Q: What chemical problem does this site on the LacI-family transcriptional regulator from Salmonella enterica I pose?

A: It mixes acidic patches, basic patches and exposed loop backbone, so a binder must match opposite charges while finding hydrogen-bond partners. Everything said here about structures and binding is computed rather than measured.

Q: The target sequence is: MDLTPTPLDMLVGFSHEKVGQATGEYLLSKGYRRPGLLWTADRRAAQRKQGLCSVLQRHAIHAVPQVDVPLPASLSLGRSGLSQLFDEGTFDVIVCSSDTLAQGAMMEAESRGCASRMI

The starting nanobody, numbered sequentially, is: QVQLVESGGRLVQTGGSLRLSCAASGDTSSIVVFGWFRQAPGKEREFVAAIRRRNGYRYYADSVAGRFTISRDNAKNTVALQMNSLKPEDTAIYYCAASRSPGSYDDFAYWGQGTQVTVSS

Here is the predicted structure of the unmutated complex.
Amino acid sequence: MDLTPTPLDMLVGFSHEKVGQATGEYLLSKGYRRPGLLWTADRRAAQRKQGLCSVLQRHAIHAVPQVDVPLPASLSLGRSGLSQLFDEGTFDVIVCSSDTLAQGAMMEAESRGCASRMI
Amino acid sequence: QVQLVESGGRLVQTGGSLRLSCAASGDTSSIVVFGWFRQAPGKEREFVAAIRRRNGYRYYADSVAGRFTISRDNAKNTVALQMNSLKPEDTAIYYCAASRSPGSYDDFAYWGQGTQVTVSS
């Protein structure tokens, strides 16, 4: 739920970039080293990706494979996006910017018999 | 077996621009990522930019984002780094690098000899 349509000065501490940073720190704390990103093309998701990738870069994880999909998110974009992502490499975790993409991606992973973890 | 040769490094003034080039030769068909790194005297080598071969996705270090652009010329099998709005802190030896490892993020196994970029005030 978005309480405001634009960032408030008083909410800078809850920025989407910082949420992304926390996600990156979480992935590293769990031992994931080969993430792939399946991401929507909206501004808030982009801020989260920037935060996530900044943490990964500080830990020498560069050039993280990723696929950006157009809005609105859909199950079919989740499926096709994961398929494109698998063309880029192998992964120990897939991070999705929305639950809808994650659901579509899990359907595609299941049809392929993949063991990759979705977050 | 992959060989990488950088060119284009030189002395430029603050605020200037410079284009580096990296020619890739040998068995390049399995390269997944091309990258640029740099190392200033007395400092650790740092990531600058990367481009994925297959989908063309581009990556930049925060310190260069908006000023540098990585690109690839498929016909010439070259990777370029366009550097704009140069600052004295961009002074370094710039290295072209490549990885064959799908999904591997720190396995830049192939490195050029480097090209010196010097930015004066």
């Amino acid at each position: 739920m978005d309480l405001t349509p634009t960032p408030l000065d008083m909410l800078v501490g809850f920025s989407h970039e910082k949420v992304g940073q926390a996600t990156g720190e979480y992935l590293l704390s769990k031992g994931y080293r080969r993430p792939g990103l399946l991401w929507t093309a909206d501004r808030r998701a982009a801020q989260r990706k920037q935060g996530l990738c900044s943490v990964l870069q500080r830990h020498a994880i560069h050039a993280v494979p990723q696929v950006d999909v157009p809005l609105p998110a859909s199950l079919s974009l989740g499926r096709s996006g994961l398929s494109q992502l698998f063309d880029e490499g192998t992964f120990d975790v897939i991070v999705c910017s929305s639950d809808t993409l994650a659901q579509g991606a899990m359907m595609e992973a299941e049809s392929r018999g993949c063991a990759s973890r979705m977050i | 077996q992959v060989q990488l040769v950088e060119s284009g490094g030189r002395l430029v003034q603050t605020g200037g621009s410079l284009r580096l080039s990296c020619a890739a030769s040998g068995d390049t068909s399995s390269i997944v990522v091309f990258g640029w790194f740099r190392q200033a005297p007395g400092k650790e080598r740092e990531f600058v930019a990367a481009i994925r071969r297959r989908n063309g996705y581009r990556y930049y270090a925060d310190s260069v984002a908006g000023r540098f652009t990585i690109s690839r010329d498929n016909a010439k099998n070259t990777v370029a780094l366009q550097m704009n709005s140069l600052k004295p802190e961009d002074t370094a030896i710039y290295y072209c690098a490549a990885s064959r490892s799908p999904g591997s993020y720190d396995d830049f196994a192939y490195w050029g000899q480097g090209t010196q970029v010097t930015v004066s005030s």

Where do they meet?

A: The binder's CDR2 lies along target residues Ala63 to Asp68 and reaches Asp87 and Glu88. Its CDR3 approaches target Arg34 and Pro65. Each step modifies the template, the best binder so far.

Q: What about tyrosine in place of Arg52 and methionine in place of Arg54, both in CDR2?

A: The pair is predicted to be strongly deleterious, and no reliable pose emerges. These arginines form salt bridges with target Glu88 and Asp87, respectively, which neutral replacements cannot keep.

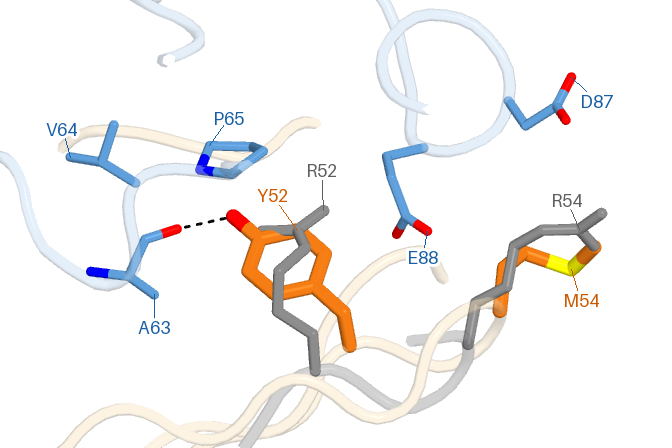
Tyrosine 52 and methionine 54 appear near target Asp87 and Glu88, with old side chains gray, new ones orange and target residues blue. Only one of the repeated predictions is pictured each time, with dashes for its possible hydrogen bonds; the description keeps to bonds found in a majority of the models.

Q: And proline in place of Arg54, arginine in place of Tyr57 and tryptophan in place of Tyr59?

A: This ranks far lower, with uncertain placement. In the template, Tyr57 hydrogen-bonds to target Lys49, Gln66 and Asp68, and Tyr59 to the Val64 backbone. Tryptophan lacks that hydroxyl and proline constrains CDR2, but the effects cannot be separated.

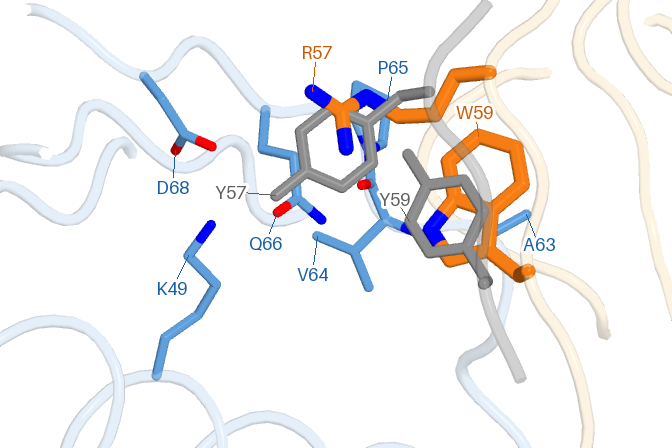
Tryptophan 59 and arginine 57 are shown with target Lys49, Val64, Gln66 and Asp68.

Q: How about phenylalanine in place of Ala50 in CDR2, with glutamine in place of Asp106 in CDR3?

A: The prediction is strongly deleterious, without a trustworthy complex. Ala50 only grazes target Ala63, and Asp106 the Ala60 to His62 stretch, so existing contacts explain little. The ring may lack room.

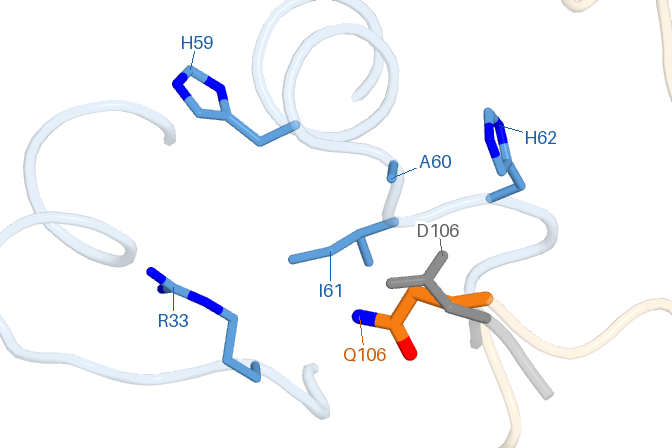
Glutamine 106 is drawn beside target Ala60, Ile61 and His62.

Q: Suppose CDR2 takes methionine in place of Arg52, asparagine in place of Arg54 and arginine in place of Asn55?

A: It ranks far lower and finds no dependable pose. All three original residues engage target Glu88, and Arg52 and Asn55 also bond to target backbone. A relocated positive charge apparently cannot replace that network.

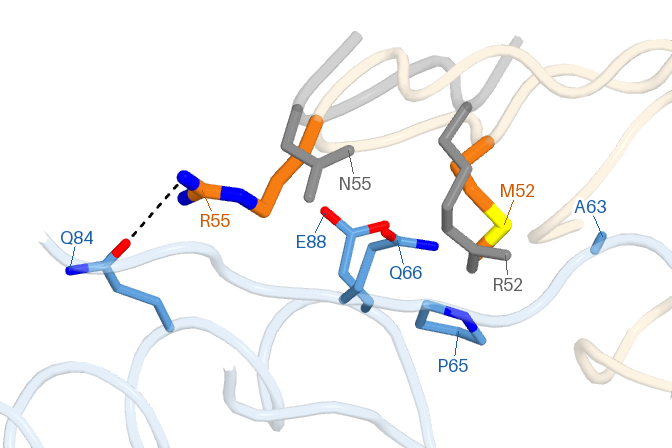
Methionine 52 and arginine 55 appear with target Ala63, Gln66 and Glu88.

Q: What of tryptophan in place of Tyr57 and phenylalanine in place of Asp106?

A: These are predicted to be strongly deleterious, leaving the pose unresolved. Tryptophan may suit Tyr57's polar partners poorly, while phenylalanine removes a charge near target His62.

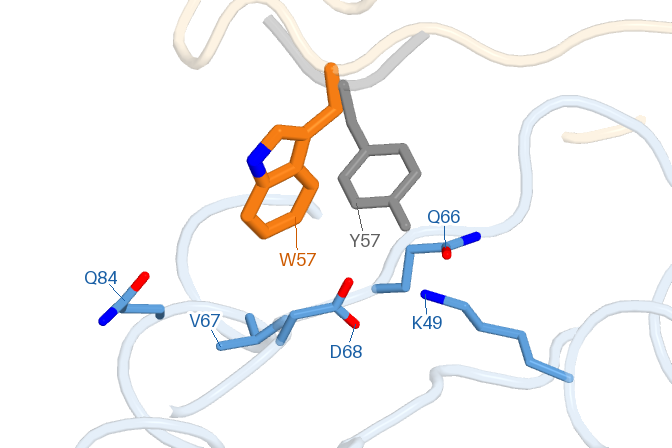
Tryptophan 57 is shown near target Lys49, Gln66 and Asp68.

Q: And arginine in place of Tyr57, with glutamate in place of Tyr105 in CDR3?

A: This is predicted to be beneficial and becomes the template. Arg57 keeps a hydrogen bond to target Gln66 and forms a salt bridge with Asp68, despite the nearby positive Lys49. Whereas Tyr105 rests against target Arg34 and Pro65, Glu105 lies against Arg33 and Arg34. Charge matching may help at either position.

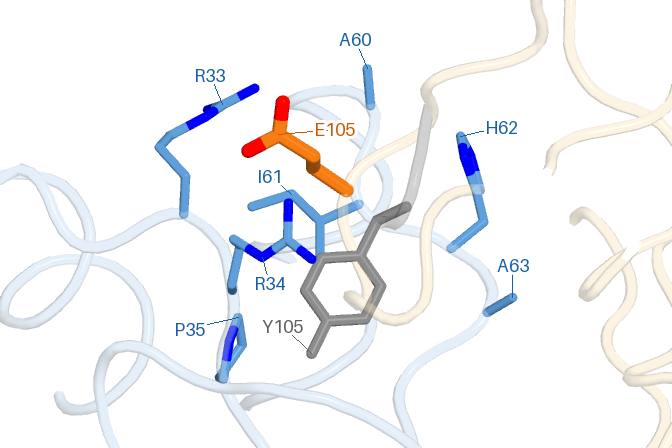
Glutamate 105 is drawn with target Arg33 and Arg34.

Q: What follows from serine in place of Arg52 and valine in place of Tyr59?

A: The design ranks far lower, with no credible docking. Arg52 bonds to the backbone of target Ala63 and Glu88, and Tyr59 to that of Val64. The shorter replacements probably cannot reach.

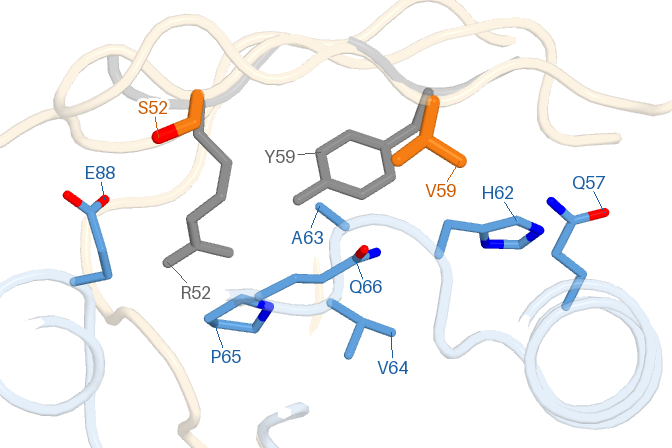
Valine 59 and serine 52, overlaid on the earlier pose, appear with target Ala63, Val64 and Glu88.

Q: Take glycine in place of Arg54, alanine in place of Arg57 and tryptophan in place of Asp106.

A: Together they are predicted to be strongly deleterious, and placement is unreliable. The arginines' salt bridges to target Glu88 and Asp68 become impossible. Asp106 hydrogen-bonds to target His62 in this template, a role tryptophan is unlikely to fill.

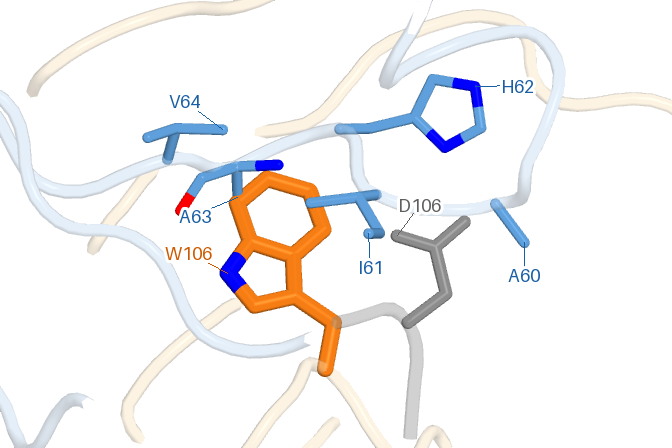
Tryptophan 106, overlaid on the earlier pose, is shown beside target Ala60 and His62.

Q: What about proline in place of Asn55 and arginine in place of Tyr59?

A: This ranks far lower, without a settled pose. Proline cannot donate Asn55's hydrogen bond to target Glu88, and flexible arginine may poorly imitate Tyr59's ring against target His62 to Val64.

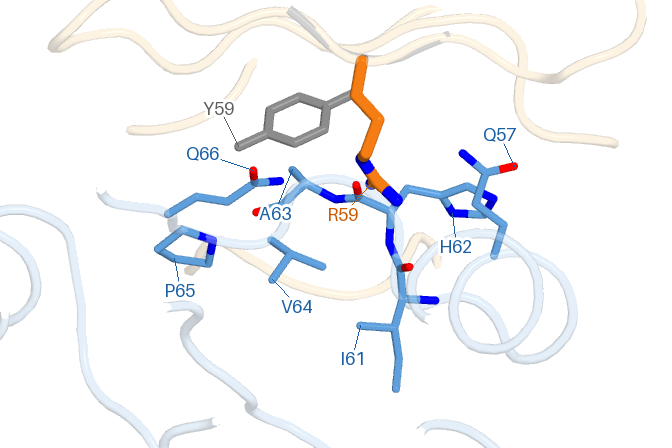
Arginine 59, overlaid on the earlier pose, appears with target His62, Ala63 and Val64.

Q: And asparagine in place of Val32 in CDR1, with glycine in place of Pro102 in CDR3?

A: The pair is predicted to be beneficial and is carried forward. Asn32 hydrogen-bonds to target Glu88, where valine has no steady contact. Gly102 gives up proline's contacts with target Gly89 and Thr90, but neighboring Gly103 gains backbone bonds to target His62 and Ala63. Added flexibility may let CDR3 settle there.

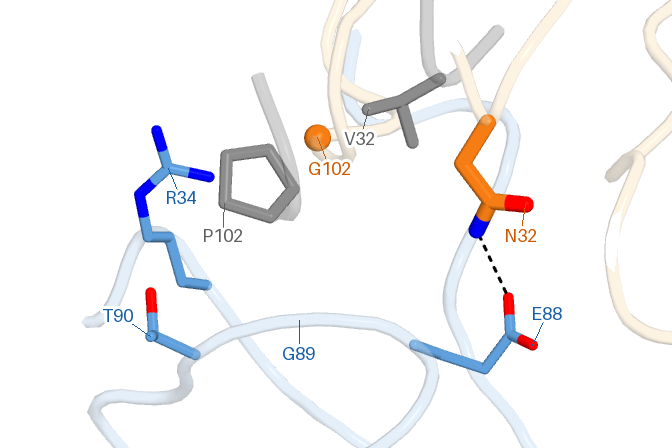
Glycine 102 and asparagine 32 are drawn with target Arg34, Glu88 and Thr90.

Q: How do aspartate in place of Asn32, arginine in place of Asn55 and phenylalanine in place of Ser101 fare?

A: They rank lower. Arg55 forms salt bridges with target Asp87 and Glu88, and Phe101 in CDR3 meets target Arg34. However, Asp32 loses the hydrogen bond to Glu88 and brings like charge near it, which may offset those gains.

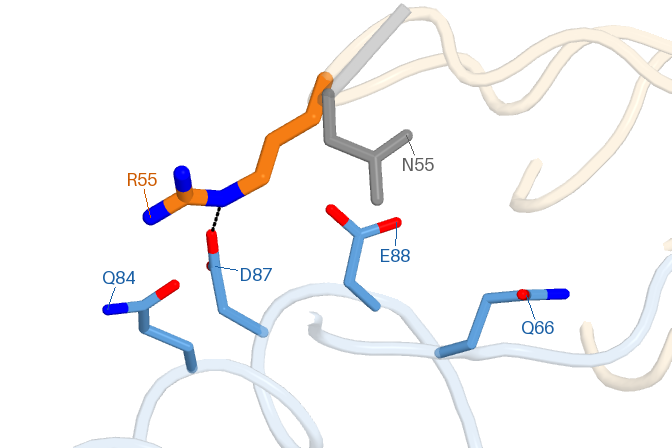
Arginine 55 is shown near target Asp87 and Glu88.

Q: What about lysine in place of Arg57 and asparagine in place of Gly103?

A: The predicted effect is strongly deleterious. Lysine still touches target Gln66 but loses the hydrogen bond and the Asp68 salt bridge, suggesting that charge alone is insufficient. Asn103 contacts target Arg34 and Pro65 but lacks glycine's backbone bonds to His62 and Ala63.

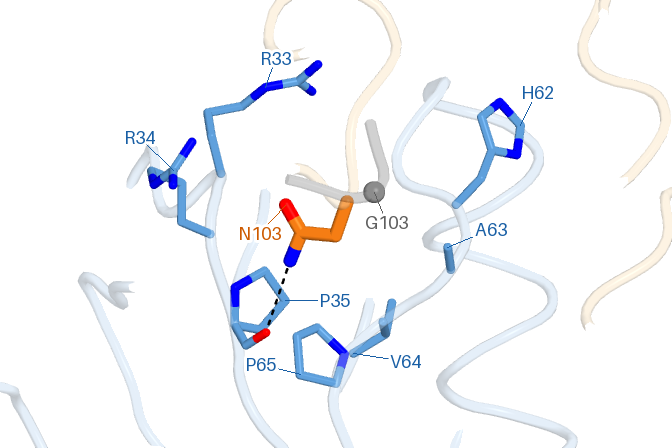
Asparagine 103 appears with target Arg34, His62, Ala63 and Pro65.

Q: And tyrosine in place of Arg52 with proline in place of Asn55?

A: That ranks far lower. Tyrosine retains the bond to target Ala63's backbone, but not arginine's backbone bond or salt bridge to Glu88. Proline merely leans on Glu88. A new bridge to it from binder Arg57 apparently does not compensate.

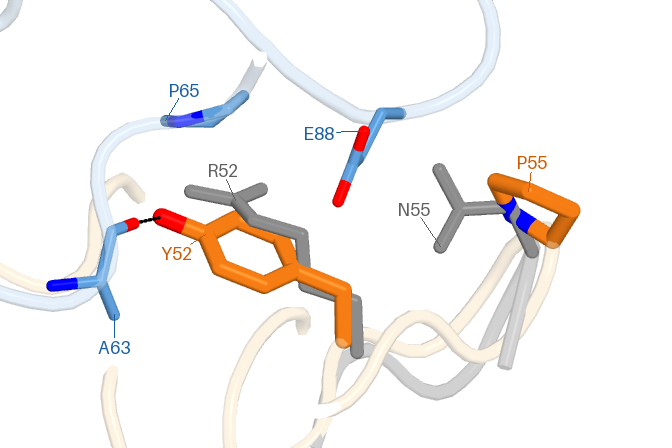
Tyrosine 52 and proline 55 are shown with target Ala63, Pro65 and Glu88, the old binder overlaid on the new pose.

Q: Consider asparagine in place of Val33 in CDR1 and leucine in place of Ser104 in CDR3.

A: This is predicted to be deleterious. Binder position 33 only brushes target Ala63 either way. Leucine keeps serine's contact with target Ile61 and adds Arg33 and Arg34, but binder Arg52 loses its hold on Ala63 and Pro65, hinting at a shifted fit.

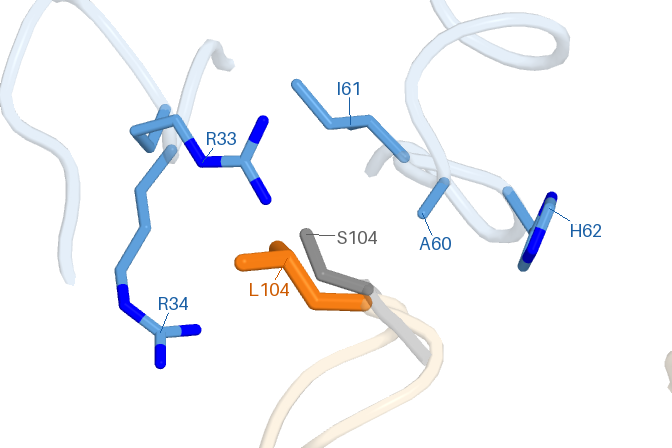
Leucine 104 is drawn beside target Arg33, Arg34 and Ile61.

Q: What of serine in place of Asn55, glycine in place of Ser101 and aspartate in place of Glu105?

A: The combination ranks higher and becomes the template. Ser55 bonds to target Glu88 through both backbone and side chain. Gly101 gains a backbone bond to target Thr90. Asp105 keeps the backbone bond to target Ala60 and adds a hydrogen bond to His62. Binder Asp106 now pairs with target Arg33, although Asn32's bond and Arg52's salt bridge to Glu88 disappear. Smaller residues may allow a closer approach.

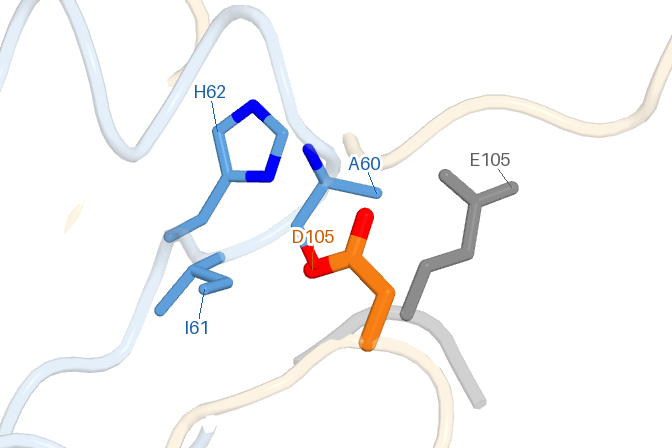
Aspartate 105 is shown with target Ala60, Ile61 and His62.

Q: And arginine in place of Ser55, proline in place of Tyr59 and threonine in place of Gly103?

A: They are predicted to be strongly deleterious, with no convincing pose. The originals bond to target Glu88, Val64, and His62 and Ala63, respectively. Proline cannot supply the tyrosine hydroxyl, and branched threonine may hinder backbone pairing.

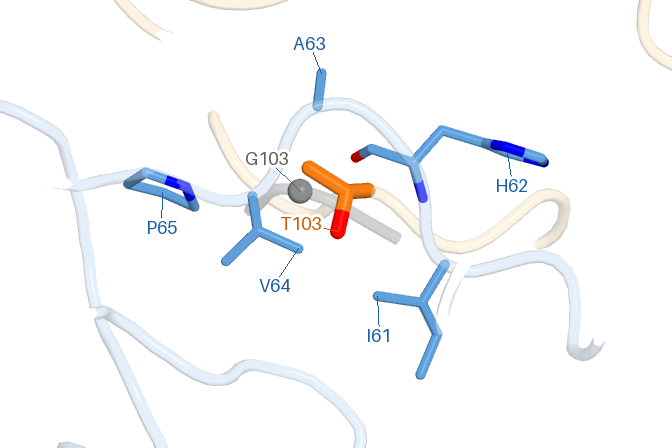
Threonine 103 appears near target His62 and Ala63.

Q: How about glutamine in place of Arg52, threonine in place of Ser55 and tyrosine in place of Asp107 in CDR3?

A: The design ranks far lower. Glutamine keeps the bond to target Glu88's backbone but loses Ala63 and Pro65. Threonine touches Glu88 without serine's hydrogen bonds. Tyrosine lies against target Arg33 and Arg34 but forfeits aspartate's salt bridge to Arg34. Contact seems a poor substitute for polar pairing.

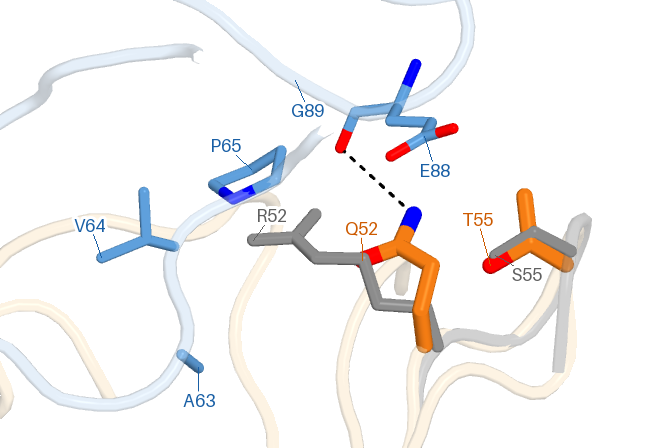
Glutamine 52 and threonine 55 are drawn with target Ala63, Pro65 and Glu88.

Q: What about isoleucine in place of Gly101 and threonine in place of Asp105?

A: These are predicted to be deleterious. Threonine preserves the bonds to target Ala60 and His62, but isoleucine loses the backbone bond to Thr90. Binder Gly102 also releases Thr90, and Asp106 loses its bridge to target Arg33, suggesting that CDR3 is displaced.

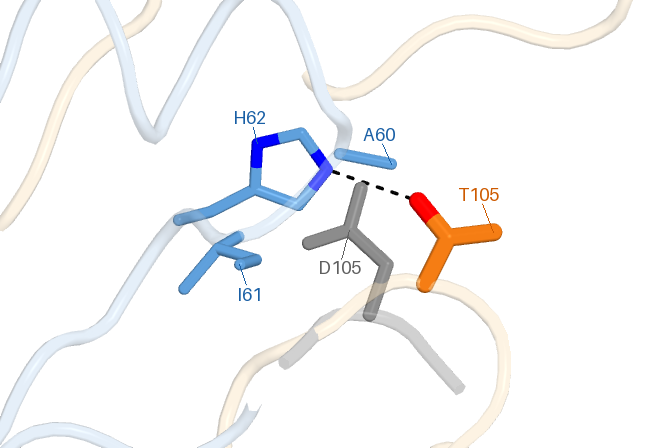
Threonine 105 is shown beside target Ala60 and His62.

Q: Which design ranks highest overall?

A: The current template, with Asn32, Ser55, Arg57, Gly101, Gly102 and Asp105. It ranks far higher than the start, and its predicted interface is confident.

Its sequence is: QVQLVESGGRLVQTGGSLRLSCAASGDTSSINVFGWFRQAPGKEREFVAAIRRRSGRRYYADSVAGRFTISRDNAKNTVALQMNSLKPEDTAIYYCAASRGGGSDDDFAYWGQGTQVTVSS

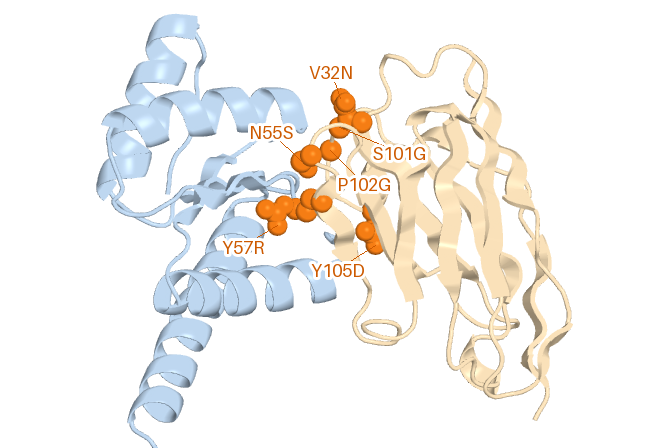
The final complex shows the target in pale blue, the binder in pale orange and side chains differing from the start as orange spheres.

Q: What does this target want from a binder?

A: In CDR2, the predictions favor Arg52 reaching the backbone of target Ala63 and Glu88, Arg54 beside Asp87, a small hydrogen-bond donor at 55 for Glu88, Arg57 for Gln66 and Asp68, and Tyr59 along Ala63 and Val64. In CDR3, they favor glycines at 101 to 103, whose backbone meets target Thr90, His62 and Ala63, and aspartates at 105 to 107 for His62, Arg33 and Arg34.

They disfavor replacing Arg52, Arg54 or Tyr59, adding bulk at 101 or 103, and trading the charges at 106 and 107 for aromatic rings. Because substitutions always come in groups, each single-position preference remains an inference.